# An antibody across the strands and helices of a plasmid stabilization protein

The surface covered here belongs to a plasmid stabilization protein from Bacteroidota, and it runs from a set of strands, with a loop at their edge, onto the neighboring helices. The binder is an antibody Fv. No experimental measurements are involved: every structure and every effect on binding is a computational prediction.

The target sequence, possibly one domain of the full protein: MGFTVIIKQSAQKQISKLPVAYQNKVKQVILALEKQPRPHGYIKLTGTDNIYRIRVGVYRIVYEIADKHLLIYIFDVEHRKDAYR

The starting antibody: VH: DVQLQESGPSLVKPSQTLSLTCSVTGDPRRVPVLSWIRKFPGNRLEYMGYVLYTGSTYYNPSLKSRISITRDTSKNQYYLDLNSVTTEDTATYYCANFNLNYWGQGTLVTVSA VL: DIVLTQSPATLSVTPGNSVSLSCRASQSSIAQLHWYQQKSHESPRLLIKAESILMSGIPSRFSGSGSGTDFTLSINSVETEDFGMYFCQQGLYEPTTFGGGTKLEIK

Predicted structure:
Amino acid sequence: MGFTVIIKQSAQKQISKLPVAYQNKVKQVILALEKQPRPHGYIKLTGTDNIYRIRVGVYRIVYEIADKHLLIYIFDVEHRKDAYR
Amino acid sequence: DVQLQESGPSLVKPSQTLSLTCSVTGDPRRVPVLSWIRKFPGNRLEYMGYVLYTGSTYYNPSLKSRISITRDTSKNQYYLDLNSVTTEDTATYYCANFNLNYWGQGTLVTVSA
Amino acid sequence: DIVLTQSPATLSVTPGNSVSLSCRASQSSIAQLHWYQQKSHESPRLLIKAESILMSGIPSRFSGSGSGTDFTLSINSVETEDFGMYFCQQGLYEPTTFGGGTKLEIK
């Protein structure tokens, strides 16, 4: 059962600024979410109903899962160091 | 599985609003986002926009001032309104899911005086 | 907008021969590149997802490859049922865009 993945425009901009190798890695991770929305190494953010995070090297992908609608909404792709500011 | 079907008038006069309906049958979880696409004479495809199950929309900037995409969740129906049409809007109109792997059969709309 | 340029516009082939269809993107950034077939009076049919993933029910004679800006759809041993239009489509960056198409026709 496949999920639909939408990437928020701000996250699309973030992806476009990554080094090409990381753009490729992020693309493959996003593609894999369609089949497995909770892949090995995922973290569910405490205090949220449906927000998740996964690591891609020095970057992280933050996304929402709407299980009832088989929908994933990717809203942030950023450098892990920037996330602490 | 899921099926999509477009319906609406096949002929619209210039300056009028083109209004189409997409009916979705089968598993609605396959279509959490409904897209509209059109194919012009000469085989050029244009992505028009989408509406999410939440009602949030995206419109192609080329159409932004003229397009409205809406839905009725109780009927599993989705609507396309395109205002102020010209003969340049003559095309086959399709509804599809977001990933564009489930398509309706398409409906030809001719804009002519 | 990302422009997808398909070539050739028309490709004539004798059934049994192999062909390659080209799609070139206007940017080197990674767009997930998909391939569709559209026969007369039919809606588009997704063949290849994300450059190289063959969709269920699509014959193994179809394959996709490429990266960066240059992408290829290959058909080994074309069959008569393969004639029609072929489009590439990028789906990562909004607005979603399509190539101008390649018509595959009998020689």

Residues are numbered sequentially along each chain, not by an antibody convention. At the start, the heavy chain rests on target strand residues T4, I6, L70 and L71 and loop residues K68 and H69. The light chain reaches target I7 and helical residues including Q12, S16, K27, L31 and E34. Each mutant is made from, and compared with, the best design so far, which we call the parent.

## The strands and the light chain's third loop

How would heavy L52E/F98Y with light S52T change the interaction with the target? It is predicted to strengthen it, and this mutant becomes the parent.

Heavy L52, in CDR-H2, offered only hydrophobic contact with target I6. Glutamate keeps that contact here and adds a salt bridge to target K8 and a hydrogen bond to target Y73, against which it also packs. In CDR-H3, heavy Y98 covers target T4 and I6 just as phenylalanine did, while light 52 has no stable contact in either form. The new polar bonds are the likeliest source of the gain, though the mutations are not tested separately.

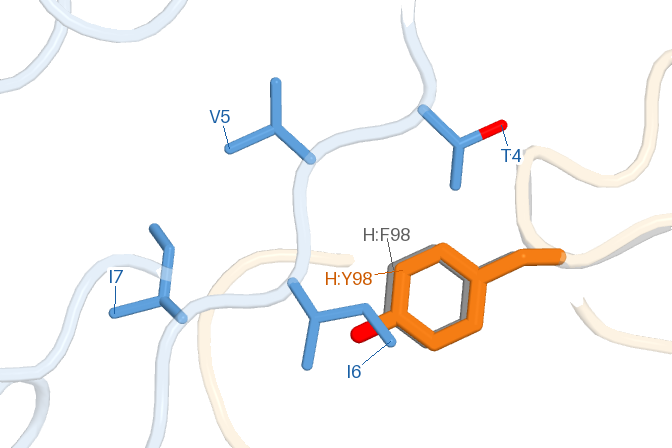
Heavy F98Y beside target T4, V5, I6 and I7, with the old side chain in gray, the new one in orange and target residues in blue. Dashes in these pictures mark polar contacts in a single prediction; a bond that most other predictions lack is treated as absent in the text.

Which binds more strongly, the new parent or a mutant with heavy Y58N and light G91S/L92Y/Y93G? The mutant appears stronger in the model, so all four mutations carry forward.

Light L92, in CDR-L3, lay against target I7 and K27. Tyrosine spans target V5, I7 and I30 and hydrogen bonds to the backbone of V5, a natural fit for a ring with a polar tip where a strand meets a helix. Light Y93 only grazed target Q12 and S16, so glycine gives up little. Heavy 58 and light 91 have no lasting contact before or after, which makes light Y92 the probable contributor.

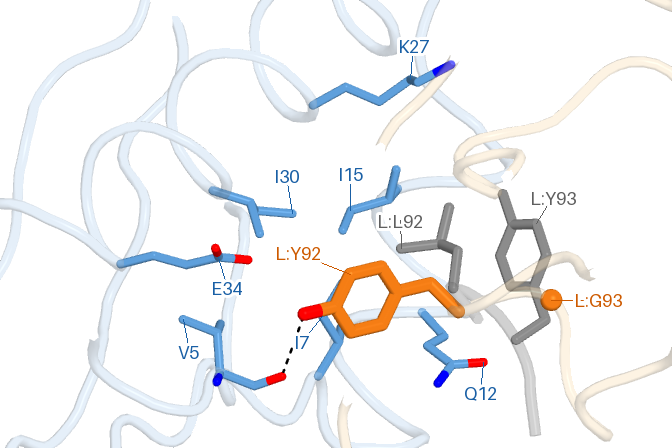
Light L92Y/Y93G with target V5, I7, Q12, I15, K27, I30 and E34.

## The heavy chain's first loop and the light chain across from it

Is heavy P32G with light I53V harmful or helpful to the complex? Harmful, by prediction, and the parent stays.

Heavy P32, in CDR-H1, nestles against target T4, H69 and L71. Glycine loses T4 and only skims the others. Light V53 brushes target L31, where isoleucine had no consistent contact in this parent. Heavy V33 picks up target L71 and light I30 reaches target Q12, but light Y92 leaves target I30. Proline supplies both a nonpolar surface and a stiff backbone, and losing them plausibly outweighs these rearrangements.

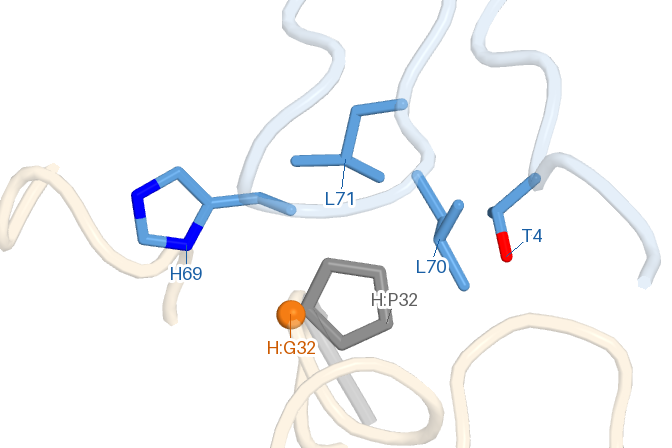
Heavy P32G near target T4, H69, L70 and L71.

Would you keep or drop heavy P32G paired instead with light P95I? Drop it; modelled binding suffers.

Heavy G32 again makes only faint contact with target H69 and L71, and light 95 stays off the target as either residue. New packing appears, including heavy Y53 on target A66, but light Y92 loses target V5 and its hydrogen bond there. Two declines with different partners cast suspicion on the glycine, although removing a proline from CDR-L3 may also unsettle that loop.

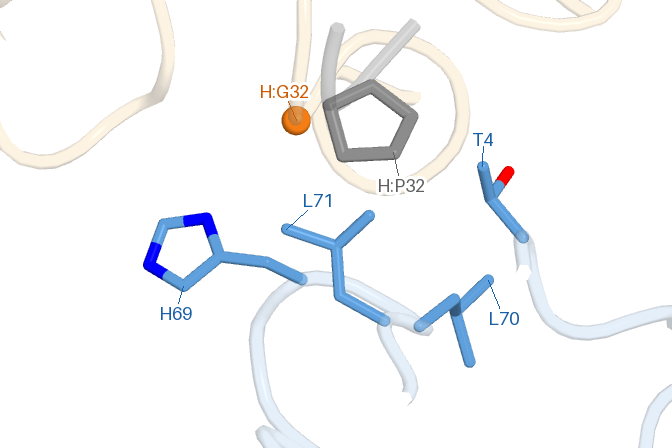
Heavy P32G with target T4, H69, L70 and L71 around it.

What would heavy P32D with light S29T/Y92T do to the interaction? It is expected to weaken it, so we stay with the parent.

Heavy D32 hydrogen bonds to target H69 but gives up proline's packing on T4 and L71. Light T92 is too short to fill the tyrosine's place among target V5, I7 and I30, and merely grazes Q12. Light 29 loses its slight touch on target Q23 and K27. The new hydrogen bond seems poor compensation for nonpolar contact lost on both chains.

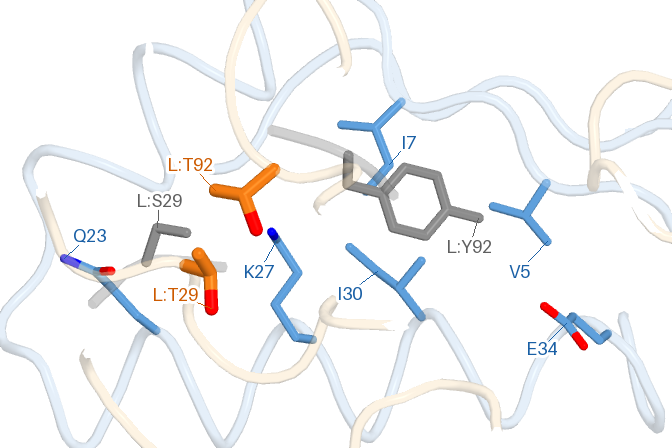
Light Y92T and S29T with target V5, I7, Q23, K27, I30 and E34.

Rank heavy D27T/R30H against the parent: which binds more strongly? Neither; they look equivalent in the prediction, and the parent stands.

Both original CDR-H1 residues only brushed target M1. Heavy T27 has no stable contact, while heavy H30 settles against target L70. Elsewhere, heavy P32 slips off target T4 and light E51 loses its salt bridge to target K27. The gain and losses may offset one another, or these contacts may simply matter little.

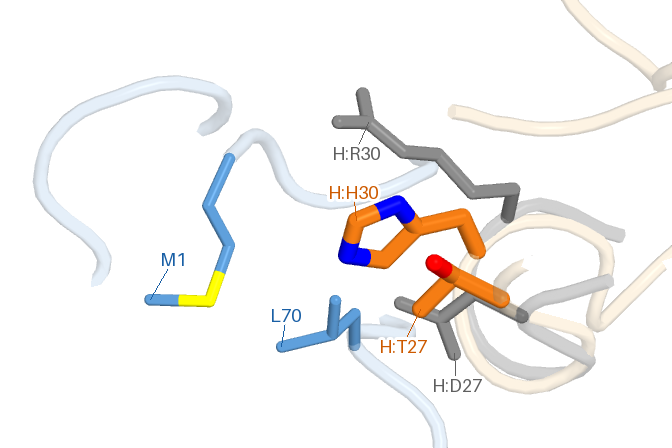
Heavy R30H/D27T near target M1 and L70.

## Where the two chains meet the strands

Does heavy Y98N with light I30L/Y92Q help or harm the complex? It harms it badly in the model, and the mutant is discarded.

Heavy N98 only skims target T4, V5 and I6, where tyrosine packed against T4 and I6. Light Q92 abandons target V5, I7 and I30 for a backbone hydrogen bond with Q12. Light I30 lay along target I15, Q23, V26 and K27, whereas leucine reaches I15 and S16. Replacing both rings with amides probably leaves the strand's nonpolar side chains poorly covered, though the leucine may share the blame.

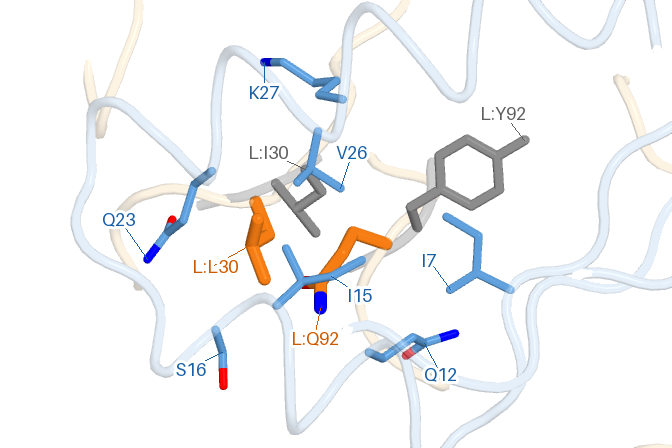
Light I30L/Y92Q among target I7, Q12, I15, S16, Q23, V26 and K27.

Would you keep a mutant carrying heavy R30Y/Y98E and light Y92F/T96S? Drop it; predicted binding falls steeply.

Heavy E98 still touches target I6 but loses T4, and it puts a charge against a hydrophobic side chain. Light F92 retains target I7 and makes a backbone hydrogen bond with Q12, but loses V5 and I30. Heavy Y30 firms up the contact with target M1, and light 96 stays clear of the target. Both steep declines so far remove the ring at heavy 98, which suggests it matters, but both also change light 92.

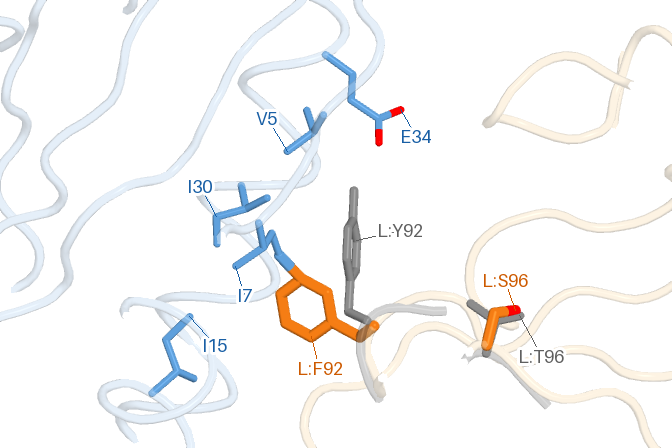
Light Y92F/T96S with target V5, I7, I15, I30 and E34.

How would heavy P32G/E52S alter the interaction? It should weaken it, according to the model, and the parent is retained.

Heavy G32 is left with a glancing contact on target L71. Heavy E52 packs on target I6 and Y73 in this parent and hydrogen bonds to Y73, whereas the shorter serine only brushes that tyrosine. Light I30 also loses target Q23. Since the other glycine mutants declined too, we cannot tell how much the serine costs.

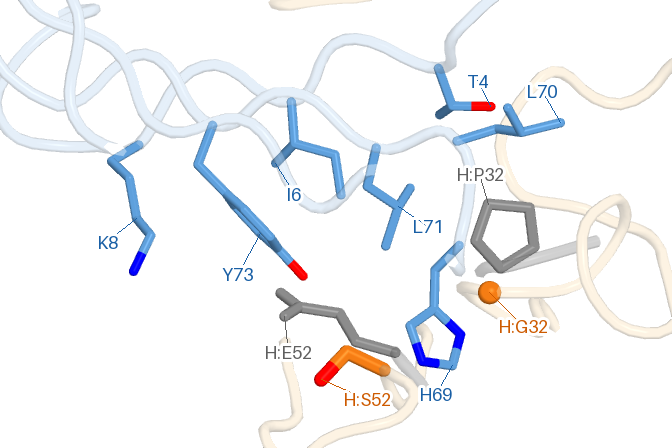
Heavy P32G/E52S with target T4, I6, K8, H69, L70, L71 and Y73.

Which holds the target more tightly, the parent or heavy Y98F with light Y92W? Neither; their computed binding is about the same, so the parent remains.

Heavy F98 covers target T4 and I6 as tyrosine does, suggesting that the hydroxyl is dispensable. Light W92 loses target V5 and the hydrogen bond, but keeps I7 and I30 and adds K27. A large ring covering this hydrophobic patch can apparently do without that particular bond.

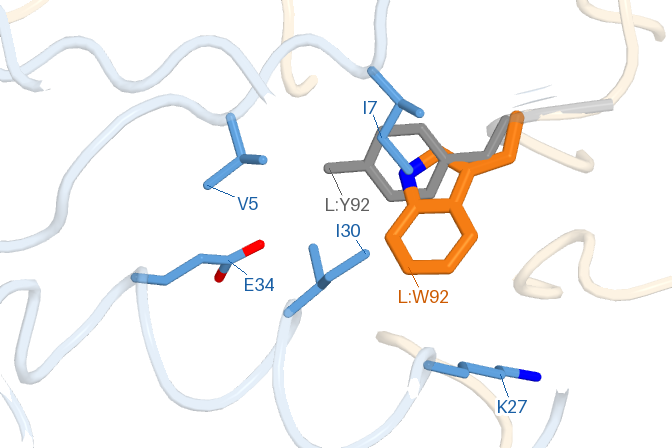
Light Y92W beside target V5, I7, K27, I30 and E34.

Is heavy V33L with light Y92E good or bad for the complex? Bad, in the prediction, and neither mutation is kept.

Heavy L33 turns valine's faint contacts with target I6 and L71 into proper packing. Light E92, however, leaves target V5, I7 and I30 for Q12, where it packs and makes a backbone hydrogen bond. Light A31 also loses its backbone hydrogen bond with target K27. Carboxylate is a poor match for a nonpolar patch, and its departure may mask any benefit from the leucine.

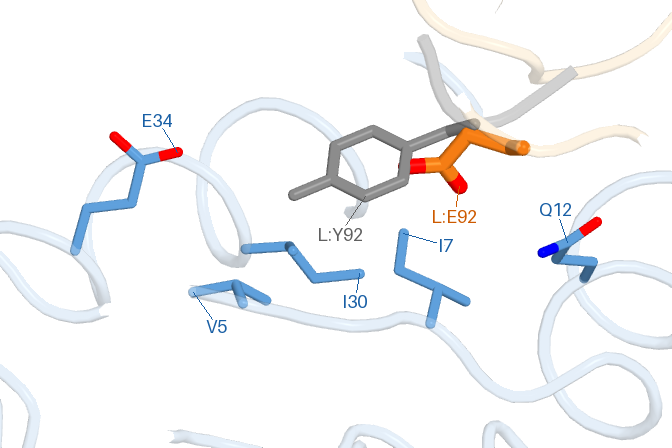
Light Y92E with target V5, I7, Q12, I30 and E34.

## The helices

Should light A50Y/Y92T be kept or dropped? Dropped; binding is predicted to suffer.

Light A50, in CDR-L2, sat against target L31, while the bulkier tyrosine lies on K27. Light T92 trades the hydrophobic patch for a backbone hydrogen bond with target Q9. The antibody shifts on the target, with light I30 losing target I15 and Q23 and light S91 gaining a backbone hydrogen bond with Q12. Crowding at light 50 or the missing ring at light 92 could each account for the move.

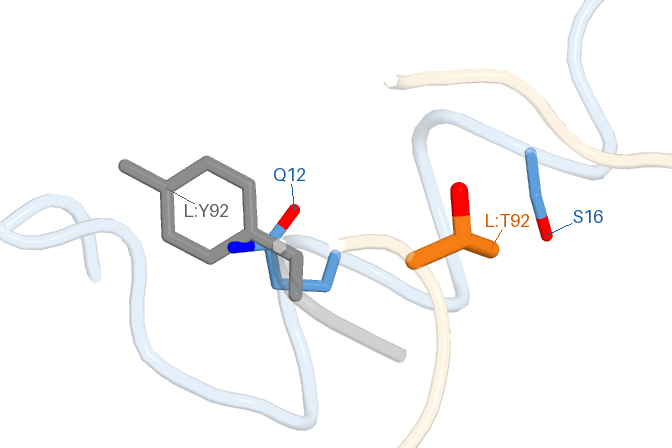
Light Y92T near target Q12 and S16, with the old binder laid onto the new pose.

How would light S29V/A31W change the interaction? It is predicted to strengthen it, and this mutant takes over as parent.

Light A31, in CDR-L1, made a backbone hydrogen bond with target K27. Tryptophan instead packs against target I7, K27 and I30, much as it did from light 92. Light V29 gives up serine's marginal contacts with target Q23 and K27. Around them, light Q32 gains a hydrogen bond to target Q12, light I30 moves from target I15 to S16, and heavy Y53 reaches target A66, while light A50 leaves target L31 and heavy E52 leaves target I6. The broad indole, bridging strand and helix, is the most plausible cause of the gain.

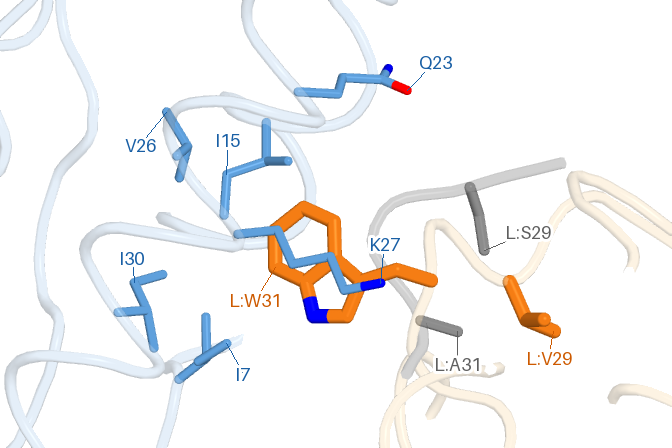
Light A31W/S29V with target I7, I15, Q23, V26, K27 and I30.

Set light K49H/T52D against this parent: which is the stronger binder? Neither; the model finds them comparable, and the parent stays.

Light K49, a framework residue, forms a salt bridge with target E34, which histidine replaces with a hydrogen bond. Light D52 turns threonine's slight contact with target K27 into a salt bridge. Light I30 also regains target I15, and light Y92 hydrogen bonds to target S16. Trading one charge pair for another may explain the even result.

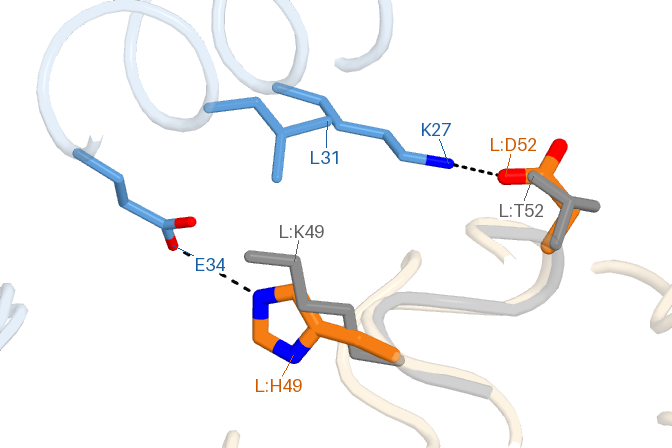
Light K49H/T52D near target K27, L31 and E34.

Is heavy N99S with light S91N harmful or helpful? Neither; it is roughly neutral by prediction and is not adopted.

Heavy N99 grazes target T4 and V5, and serine grazes only T4. Light 91 just reaches target Q12 as either residue. These swaps between small polar side chains leave the contacts marginal, which fits the lack of change.

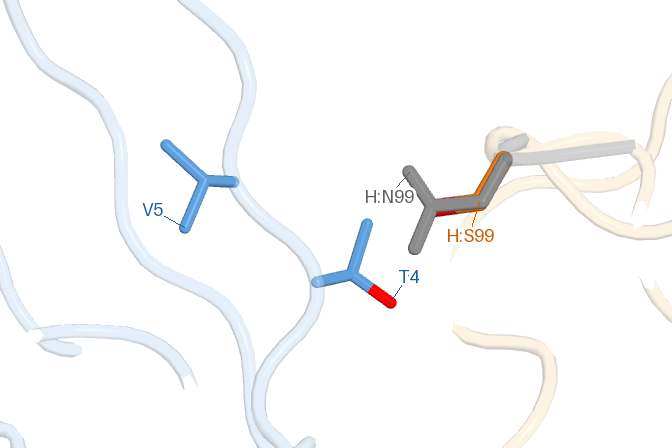
Heavy N99S beside target T4 and V5.

## The whole interface

The best design overall is the light S29V/A31W mutant, which also carries heavy L52E/Y58N/F98Y and light S52T/G91S/L92Y/Y93G. It is predicted to bind far better than the starting antibody, and its interface is modelled with confidence.

The final sequence: VH: DVQLQESGPSLVKPSQTLSLTCSVTGDPRRVPVLSWIRKFPGNRLEYMGYVEYTGSTNYNPSLKSRISITRDTSKNQYYLDLNSVTTEDTATYYCANYNLNYWGQGTLVTVSA VL: DIVLTQSPATLSVTPGNSVSLSCRASQSVIWQLHWYQQKSHESPRLLIKAETILMSGIPSRFSGSGSGTDFTLSINSVETEDFGMYFCQQSYGEPTTFGGGTKLEIK

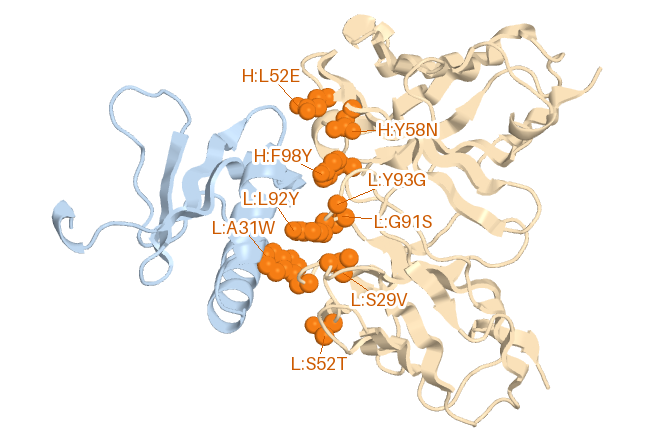
The final complex, with the target in pale blue, the binder in pale orange and the side chains that differ from the start as orange spheres.

Although the mutations all came in groups, the predictions consistently favor aromatic cover for the target's hydrophobic patches. Target T4 and I6 suit tyrosine or phenylalanine at heavy 98. Target I7 and I30 suit a large ring, supplied first by light Y92 and finally by light W31. With that tryptophan in place, light Y92 packs on target Q12 and S16 and makes a backbone hydrogen bond with Q9.

Around target H69 and L71, the predictions favor the compact, rigid heavy P32, with heavy Y53 alongside. Polar partners fit nearby: heavy E52 for target Y73, light Q32 for target Q12, light E51 for target K27 and light K49 for target E34. Heavy 27, 30 and 99 and light 49, 52 and 91 appear to tolerate some change.

On this evidence, avoid glycine or aspartate at heavy 32, and be wary of bulk at light 50. Above all, the predictions argue against putting short, polar or charged side chains in place of the rings that cover target I6, I7 and I30, even when the replacement finds a hydrogen bond of its own.